# Substitutions in a minibinder against a CYTH domain-containing protein

The target is a CYTH domain-containing protein from Oscillospiraceae.

Target sequence: MNYEIERKFLVKEFDEKLAKDKVKIKQGYILSGNGKVVRVRTFNDKGYMTVKFRKTNIKRLEYEYEIPYDDALSLLENTCDGKVLEKTRYIYYYKDKKWEIDVFEGKNSGIILAEIELQNENEEFEIPEFVICEVTNDNRYSNHNLAKR

Starting binder sequence: GGDDDGGDSRYNRIMSIFNDRKDELDDLDAIVEELFDIADKKYEKGKISEKVKEALGKILEDLEEDVSKEKKEVEAKEKEAEAKHNQ

Backbone model:
């Protein structure tokens, strides 16, 4: 049984002084729908293009390629039809668990999401007090839907 | 032997893996073609520059080459498995 599990939470506010590290992310979608996604994104000064597709309801395939940063920026500006999001991702450790706190910017300003990746469904973790509620299965907070806004 | 379900079952599993991978590679080819079409249309409409079209084109050509190489590898492994099974 494969156990890559991510839980996602809505956050009211986050004190960036709590973070160990941060990265600026821009992410956009060249093609999306019918089980296919072509995504471009930057992590600070690095660029990537990702191709994802779903073969079945449970099988997802992903191929990621590093591309020149300036090309990634140009593609984000010119090929995504405004389906782009921007966020700063903070790396935060809470009771020895790594959390990623995404503070969204631009058209998604005011949204803050916390994510934790689990080794299996039964992994125990404590929820930081700044969390409002779990939104793991709320598609309004998927990166794709936030980019489309 | 004629009743060796272990051999045929393993062969069928192996061939299913090859078929699944070939389907994945065909899906990637289709996406590459769709992205070339998107780039062409955006360029024709003046929405992207020639420089942007060429950058995306280079990325797509590299992906296309990688897919082609992997298709050849899968086909070679498939032929090897078929030959061994038919001995």
């Amino acid at each position: 049984m494969n156990y890559e599990i991510e839980r996602k939470f809505l956050v009211k506010e986050f004190d960036e002084k709590l973070a160990k590290d941060k990265v600026k992310i821009k992410q956009g979608y060249i093609l999306s729908g019918n089980g296919k996604v072509v995504r471009v994104r930057t992590f600070n000064d690095k660029g990537y293009m990702t191709v994802k597709f779903r073969k079945t309801n449970i099988k997802r395939l992903e191929y990621e390629y590093e591309i020149p940063y300036d090309d990634a920026l140009s593609l984000l500006e010119n090929t995504c039809d405004g389906k782009v999001l921007e966020k700063t991702r903070y790396i935060y450790y809470y009771k020895d668990k790594k959390w990623e706190i995404d503070v969204f910017e631009g058209k998604n300003s005011g949204i803050i999401l916390a994510e934790i990746e689990l080794q299996n469904e039964n992994e125990e973790f404590e929820i930081p007090e700044f969390v409002i509620c779990e939104v793991t299965n709320d598609n309004r907070y998927s990166n794709h839907n936030l980019a489309k806004r | 032997g004629g009743d060796d379900d272990g051999g045929d079952s393993r062969y069928n599993r192996i061939m299913s893996i090859f078929n699944d991978r070939k389907d994945e590679l065909d899906d990637l080819d289709a996406i590459v073609e769709e992205l070339f079409d998107i780039a062409d249309k955006k360029y024709e409409k003046g929405k992207i520059s020639e420089k942007v079209k060429e950058a995306l084109g280079k990325i797509l050509e590299d992906l296309e080459e990688d897919v082609s190489k992997e298709k050849k590898e899968v086909e070679a492994k498939e032929k090897e498995a078929e030959a061994k099974h038919n001995q």

All structures and effects on binding described here are computed rather than measured, and may be mistaken.

## Beside the target's helix

The first mutant changes Leu56 to Val in the binder's second helix and is computed to be neutral, so the starting design remains the current lead. Either side chain rests against target Leu75, which suggests that a shorter hydrophobic group suffices for this contact.

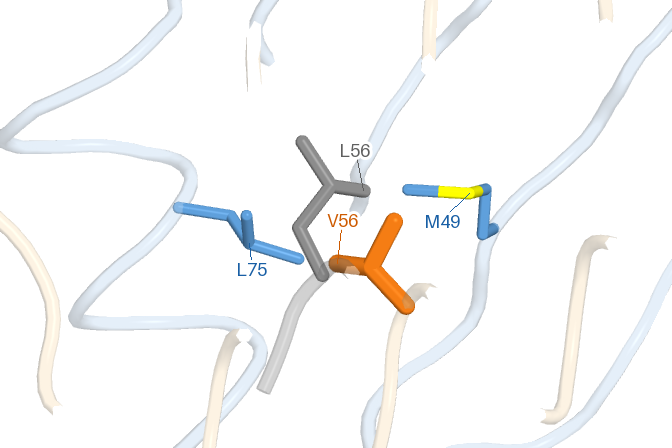
Leu56 to Val beside target Met49 and Leu75, with the old side chain gray, the new one orange and target residues blue. Dashes in these pictures mark polar contacts in a single prediction; some don't hold up in repeat predictions, and the text doesn't count them.

Ile48 to Gln, in the loop between the binder's helices, is computed to be unfavorable. The isoleucine lies against target Asn78. A polar replacement may support the loop less well, but the mutant cannot be placed reliably on the target, leaving the cause uncertain.

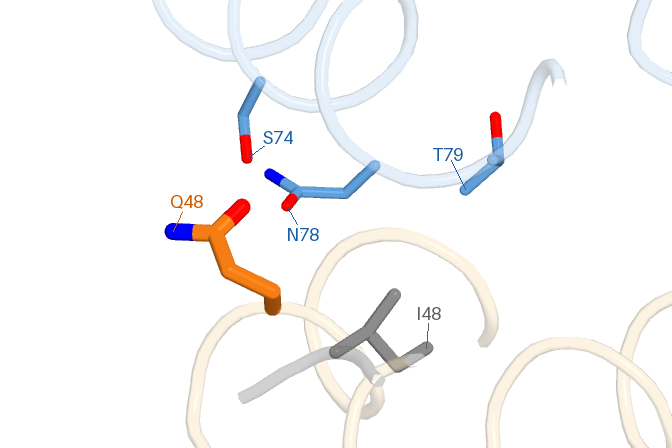
Ile48 to Gln, overlaid on the earlier design's pose, with target Ser74, Asn78 and Thr79.

## Along the target's lysines

The calculation is indifferent to Asp20 to Glu, in the binder's first helix, and the substitution is not kept. Both acids form a salt bridge with target Lys59, whose flexible side chain probably accommodates the extra length.

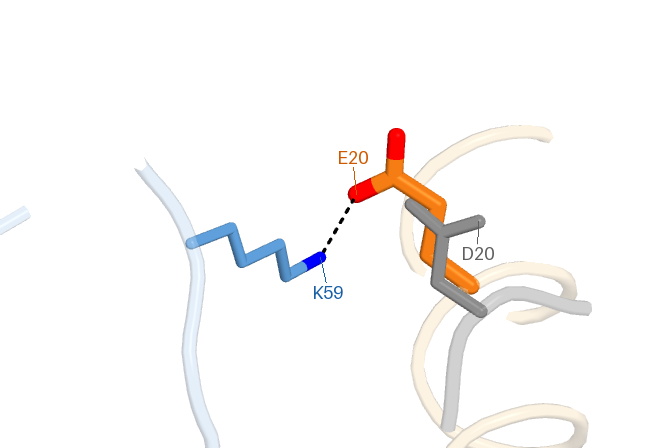
Asp20 to Glu with target Lys59.

Farther along that helix, Glu34 to Trp is computed to be unfavorable. The glutamate touches target Leu31 and pairs with target Lys36. A bulky, neutral indole cannot form that salt bridge, a plausible cause, although the mutant yields no dependable model of the complex.

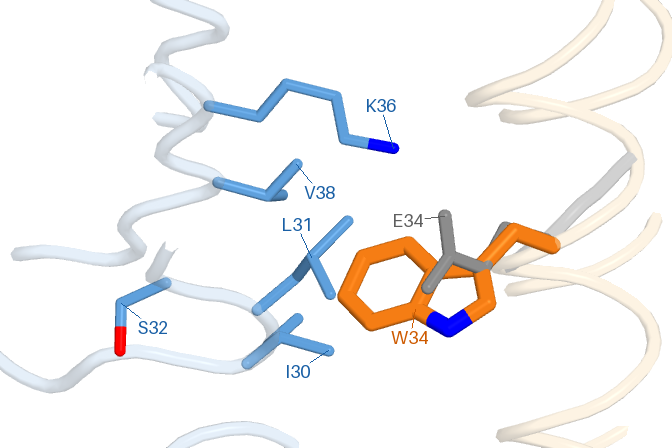
Glu34 to Trp, overlaid on the earlier design's pose, with target Ile30, Leu31, Ser32, Lys36 and Val38.

Asp27 to Ile, also in the first helix, is computed to be favorable and becomes the current lead. The aspartate pairs with target Lys55 while lying against target Phe53. Isoleucine keeps the ring contact and probably suits it better, being nonpolar. Target Lys55 finds new salt bridges with binder Asp20 and Glu24, as Asp20 releases target Lys59.

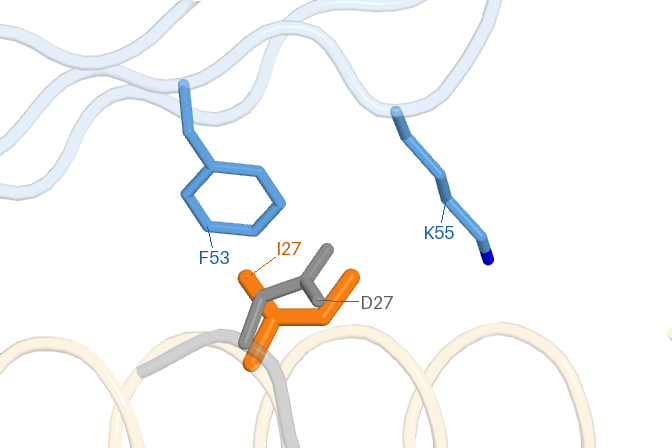
Asp27 to Ile with target Phe53 and Lys55.

## From target Tyr65 to Lys55

In the binder's second helix, Leu63 to Met is computed to be favorable and is carried forward. Leucine only grazes target Tyr65, whereas methionine settles against it. The longer, unbranched chain seems better able to reach the ring, and its polarizable sulfur generally suits aromatic neighbors.

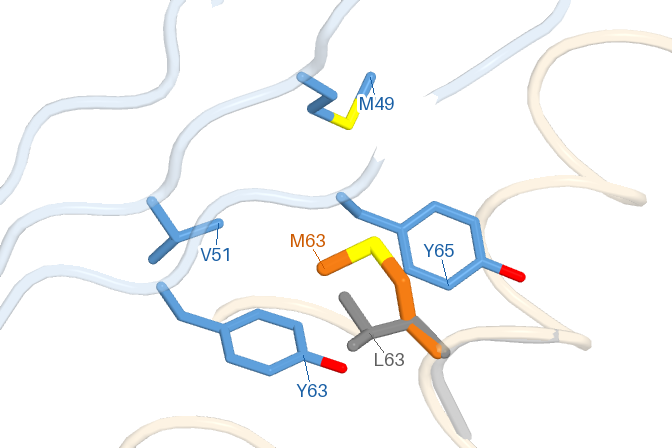
Leu63 to Met with target Met49, Val51, Tyr63 and Tyr65.

Changing Glu24 to Asn in the first helix has a favorable computed effect, making this mutant the current lead. Glutamate's salt bridges with target Lys55 and Lys59 give way to a hydrogen bond with Lys55, while packing against target Lys55 and Leu61 persists. Binder Asp20 regains target Lys59, so the neutral amide may ease competition between neighboring acids.

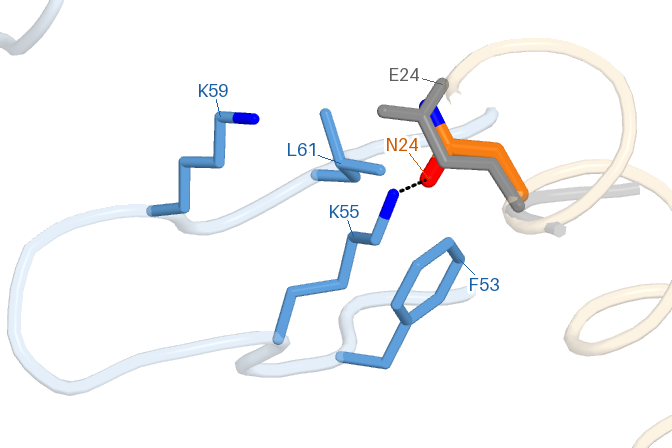
Glu24 to Asn with target Phe53, Lys55, Lys59 and Leu61.

## The face of the target's sheet

Ile38 to Leu, in the binder's first helix, is computed to make little difference and is not retained. Isoleucine sits against target Leu31, while its isomer only brushes target Ile30 and Leu31. This lead apparently tolerates the looser fit.

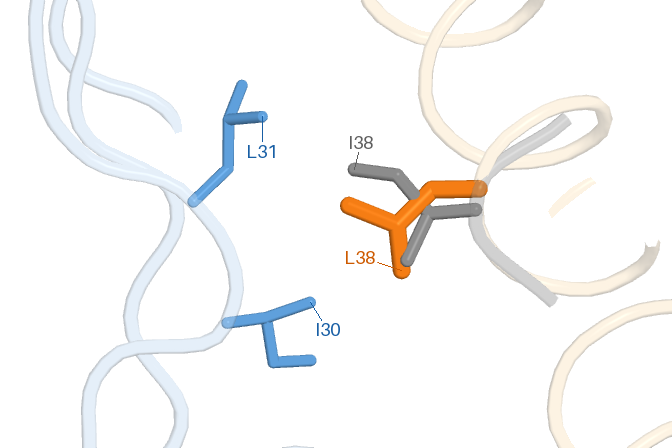
Ile38 to Leu with target Ile30 and Leu31.

Shortening Ile31 to Val in the same helix is computed to be neutral, and the lead stands. Isoleucine spans target Lys36, Val51 and Phe53, whereas valine holds only Val51. Binder Ile27 gains contact with target Leu61, which may offset the loss.

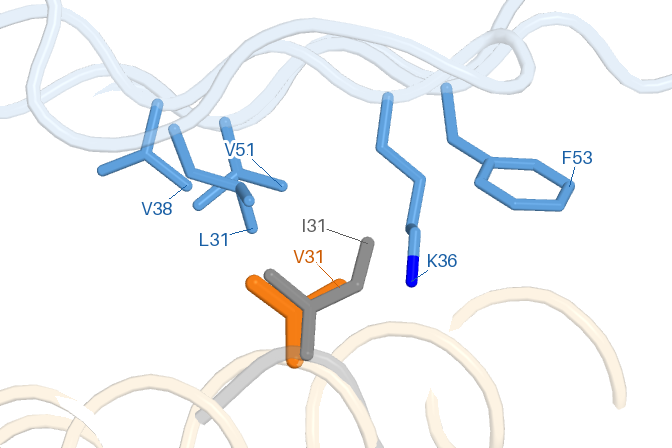
Ile31 to Val with target Leu31, Lys36, Val38, Val51 and Phe53.

The next mutant combines Asp3 to Asn, Leu35 to Ala and Ile38 to Leu. Its computed effect is neutral, and none is adopted. Binder residue 3 has no lasting target contact in either form. Ala35 gives up leucine's packing against target Ile30 and Val38, while Leu38 lies against target Ile30 and Leu31. Compensation between these first-helix neighbors is possible but unproven.

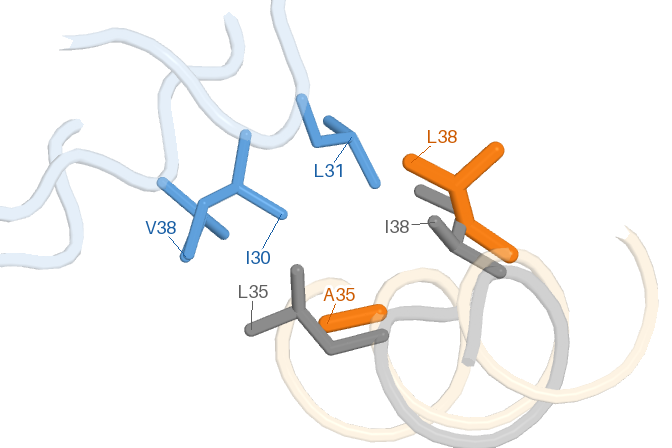
Leu35 to Ala and Ile38 to Leu with target Ile30, Leu31 and Val38.

Ile31 to Phe is computed to be strongly unfavorable. The ring keeps target Lys36 and Val51 and reaches target Leu31 and Val38, but loses target Phe53. Binder Leu28 and Glu34 also lose packing, suggesting that the larger group disturbs its neighbors' fit.

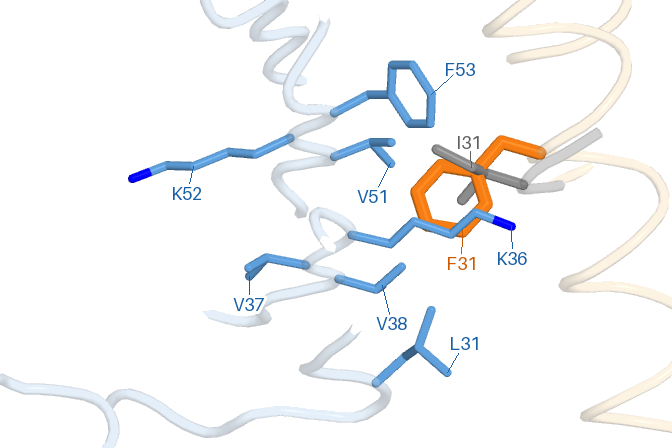
Ile31 to Phe with target Leu31, Lys36, Val38, Val51 and Phe53.

Together, Leu28 to Val, Met63 to Trp and Asp66 to Gln are computed to be unfavorable. On the second helix, Trp63 spreads over target Met49, Val51, Tyr63 and Tyr65, and Gln66 meets target Tyr65. However, binder residue 28 loses target Val51, and binder Ile59 loses target Met49. The new packing may displace better packing, though no single substitution can be blamed.

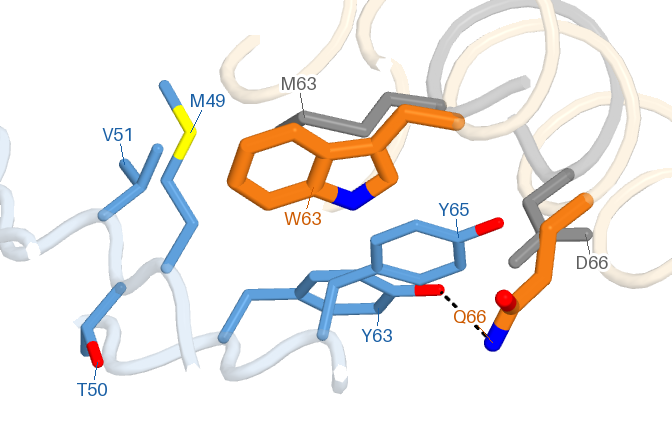
Met63 to Trp and Asp66 to Gln with target Met49, Val51, Tyr63 and Tyr65.

For Ile31 to Leu, the computed effect is strongly unfavorable. Leucine retains target Val51 but exchanges target Lys36 and Phe53 for Val38. Valine loses the same contacts without penalty, so their loss is an insufficient explanation. Shape is a likelier one: isoleucine and valine branch at the beta carbon, while leucine and phenylalanine carry their bulk farther out and both meet target Val38.

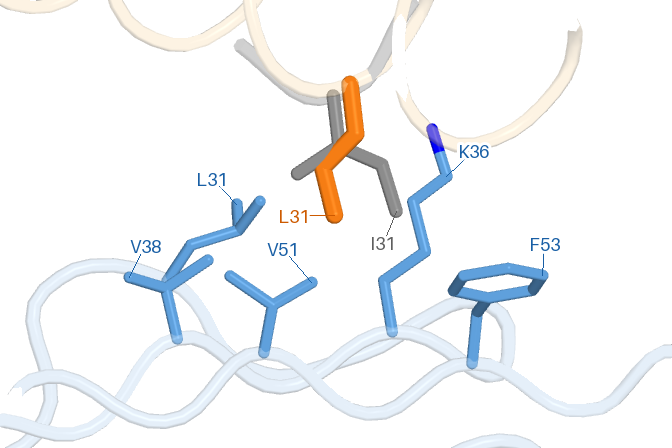
Ile31 to Leu with target Leu31, Lys36, Val38, Val51 and Phe53.

## Where the target's sheet meets its helix

A mutant carrying Ile38 to Leu, Leu56 to Met and Asp66 to Tyr is computed to be unfavorable. Binder residue 38 moves from target Leu31 to Ile30, and Met56 also reaches Ile30 while keeping target Leu75. Binder Leu35 loses target Ile30, and Tyr66 merely skims target Tyr63 and Tyr65. Crowding around Ile30 is conceivable, but the effects cannot be separated.

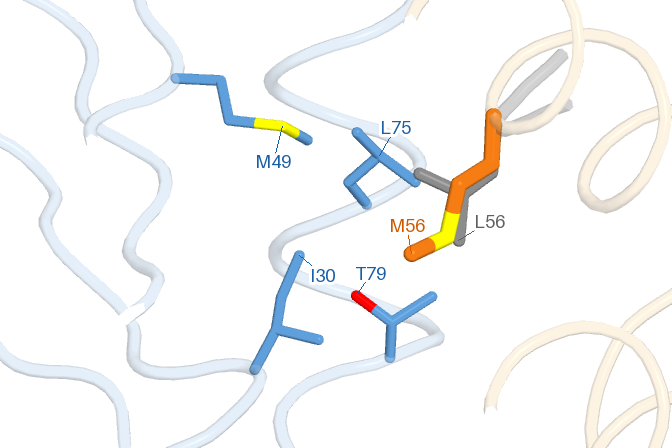
Leu56 to Met with target Ile30, Met49, Leu75 and Thr79.

A mutant carrying Leu35 to Ala, Ala55 to Leu and Val67 to Leu is computed to be favorable and becomes the current lead. On the second helix, Ala55 hardly reaches target Asp71, whereas Leu55 rests on target Asp71 and Leu75. Leu67 meets target Tyr63, where valine has no stable contact. On the first helix, Ala35 keeps target Val38 and relinquishes Ile30. Added nonpolar packing may explain the gain, but the credit belongs to the set.

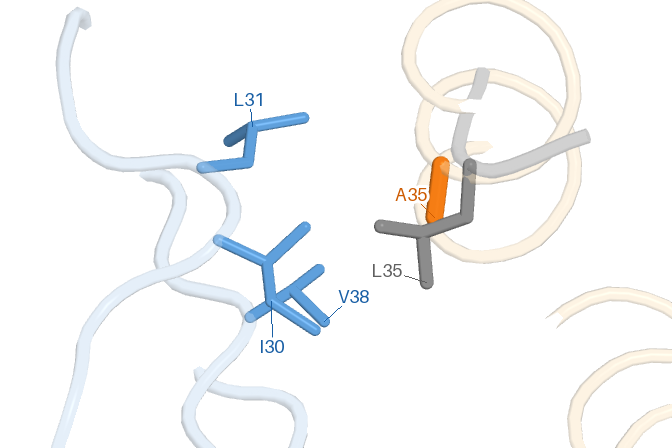
Leu35 to Ala with target Ile30, Leu31 and Val38.

## In and around the contact surface

Glu78 to Gln, far along the binder's second helix, is computed to be strongly unfavorable. Neither residue holds a contact with the target, yet the binder shifts. Its Ile27 and Leu28 leave target Leu61, while its Asp20 pairs with target Lys55 and Lys59. The contacts do not explain how so remote a substitution causes this.

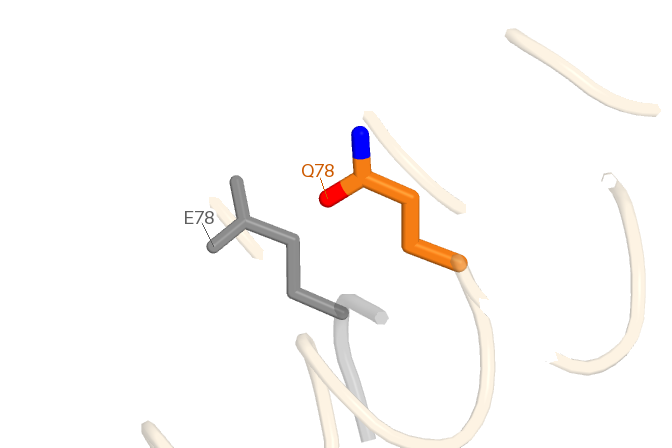
Glu78 to Gln, with the old binder overlaid on the new pose and no target residue near enough to draw.

Gly57 to Thr, in the same helix, is computed to be neutral and is left behind. Neither residue engages the target, and binder Asp66 loses its packing against target Tyr65 at no evident cost.

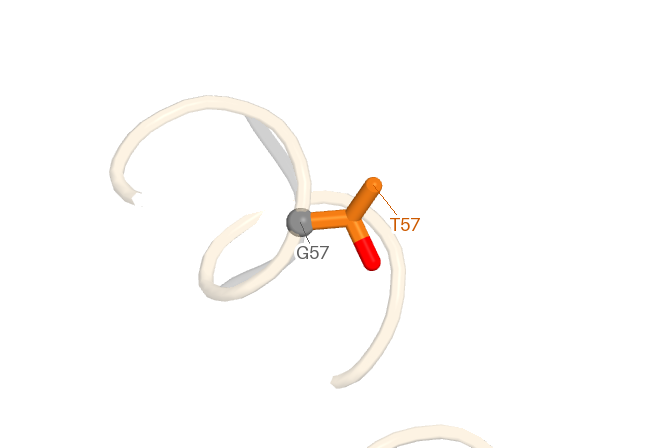
Gly57 to Thr, with no target residue near enough to draw.

Made alone in the current lead, Ile38 to Leu is computed to be strongly unfavorable. Contact with target Leu31 disappears and nothing replaces it. The same substitution is tolerated in earlier mutants, even alongside Ala35, so its effect seems to depend on the wider sequence.

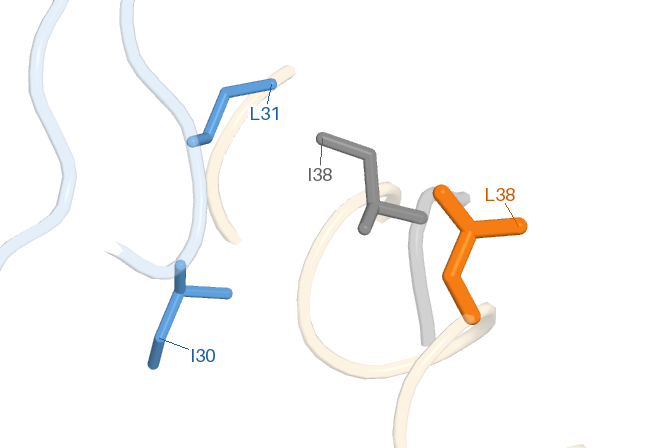
Ile38 to Leu with target Ile30 and Leu31.

At the binder's amino terminus, Gly1 to Asn is computed to be strongly unfavorable. The glycine has no persistent target contact, and the mutant's placement is too uncertain to interpret, so the result remains unexplained.

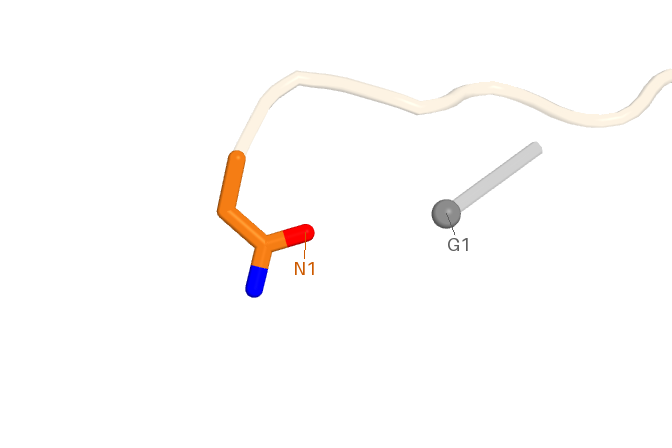
Gly1 to Asn, overlaid on the earlier design's pose, with no target residue near enough to draw.

## The interface as a whole

The best design carries Glu24 to Asn, Asp27 to Ile, Leu35 to Ala, Ala55 to Leu, Leu63 to Met and Val67 to Leu. It is computed to be far more favorable than the start, and its interface is modelled with confidence.

Final binder sequence: GGDDDGGDSRYNRIMSIFNDRKDNLDILDAIVEEAFDIADKKYEKGKISEKVKELLGKILEDMEEDLSKEKKEVEAKEKEAEAKHNQ

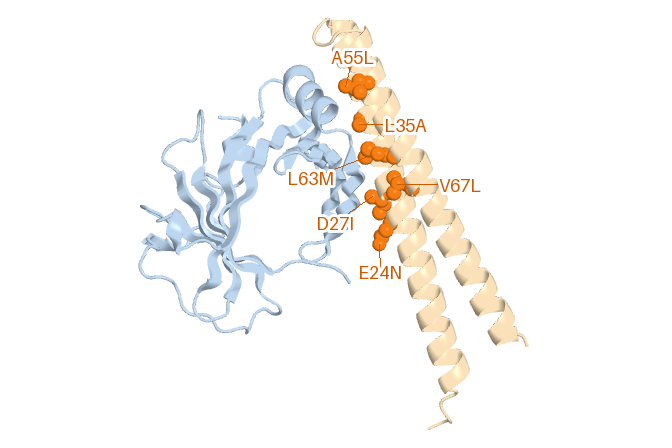
The final complex, with the target pale blue, the binder pale orange and side chains that differ from the start as orange spheres.

The predictions favor a binder that covers the target's sheet and adjoining helix with medium-sized nonpolar side chains. On the first helix, this means Ile27 against target Phe53, Leu28 against target Val51, Leu61 and Tyr63, a beta-branched residue at position 31 over target Val51, and Ile38 against target Leu31. On the second, Leu56 meets target Ile30 and Leu75, Ile59 meets target Met49 and Ile67, and a flexible Met63 reaches target Tyr65. Leucines at binder positions 55 and 67 are favored in company with a small Ala35.

Around this patch, the models favor polar partners: a neutral amide at position 24 for target Lys55 and an acid at 34 for target Lys36, with binder Lys42 also pairing with target Asp81. They disfavor Leu or Phe at 31, Trp at 34, Gln at 48 and, in the final background, Leu at 38. The combinations that put large aromatic groups at 63 or 66 also fare worse, and the computed penalties for Asn1 and Gln78 caution against assuming that positions outside the interface are free to change.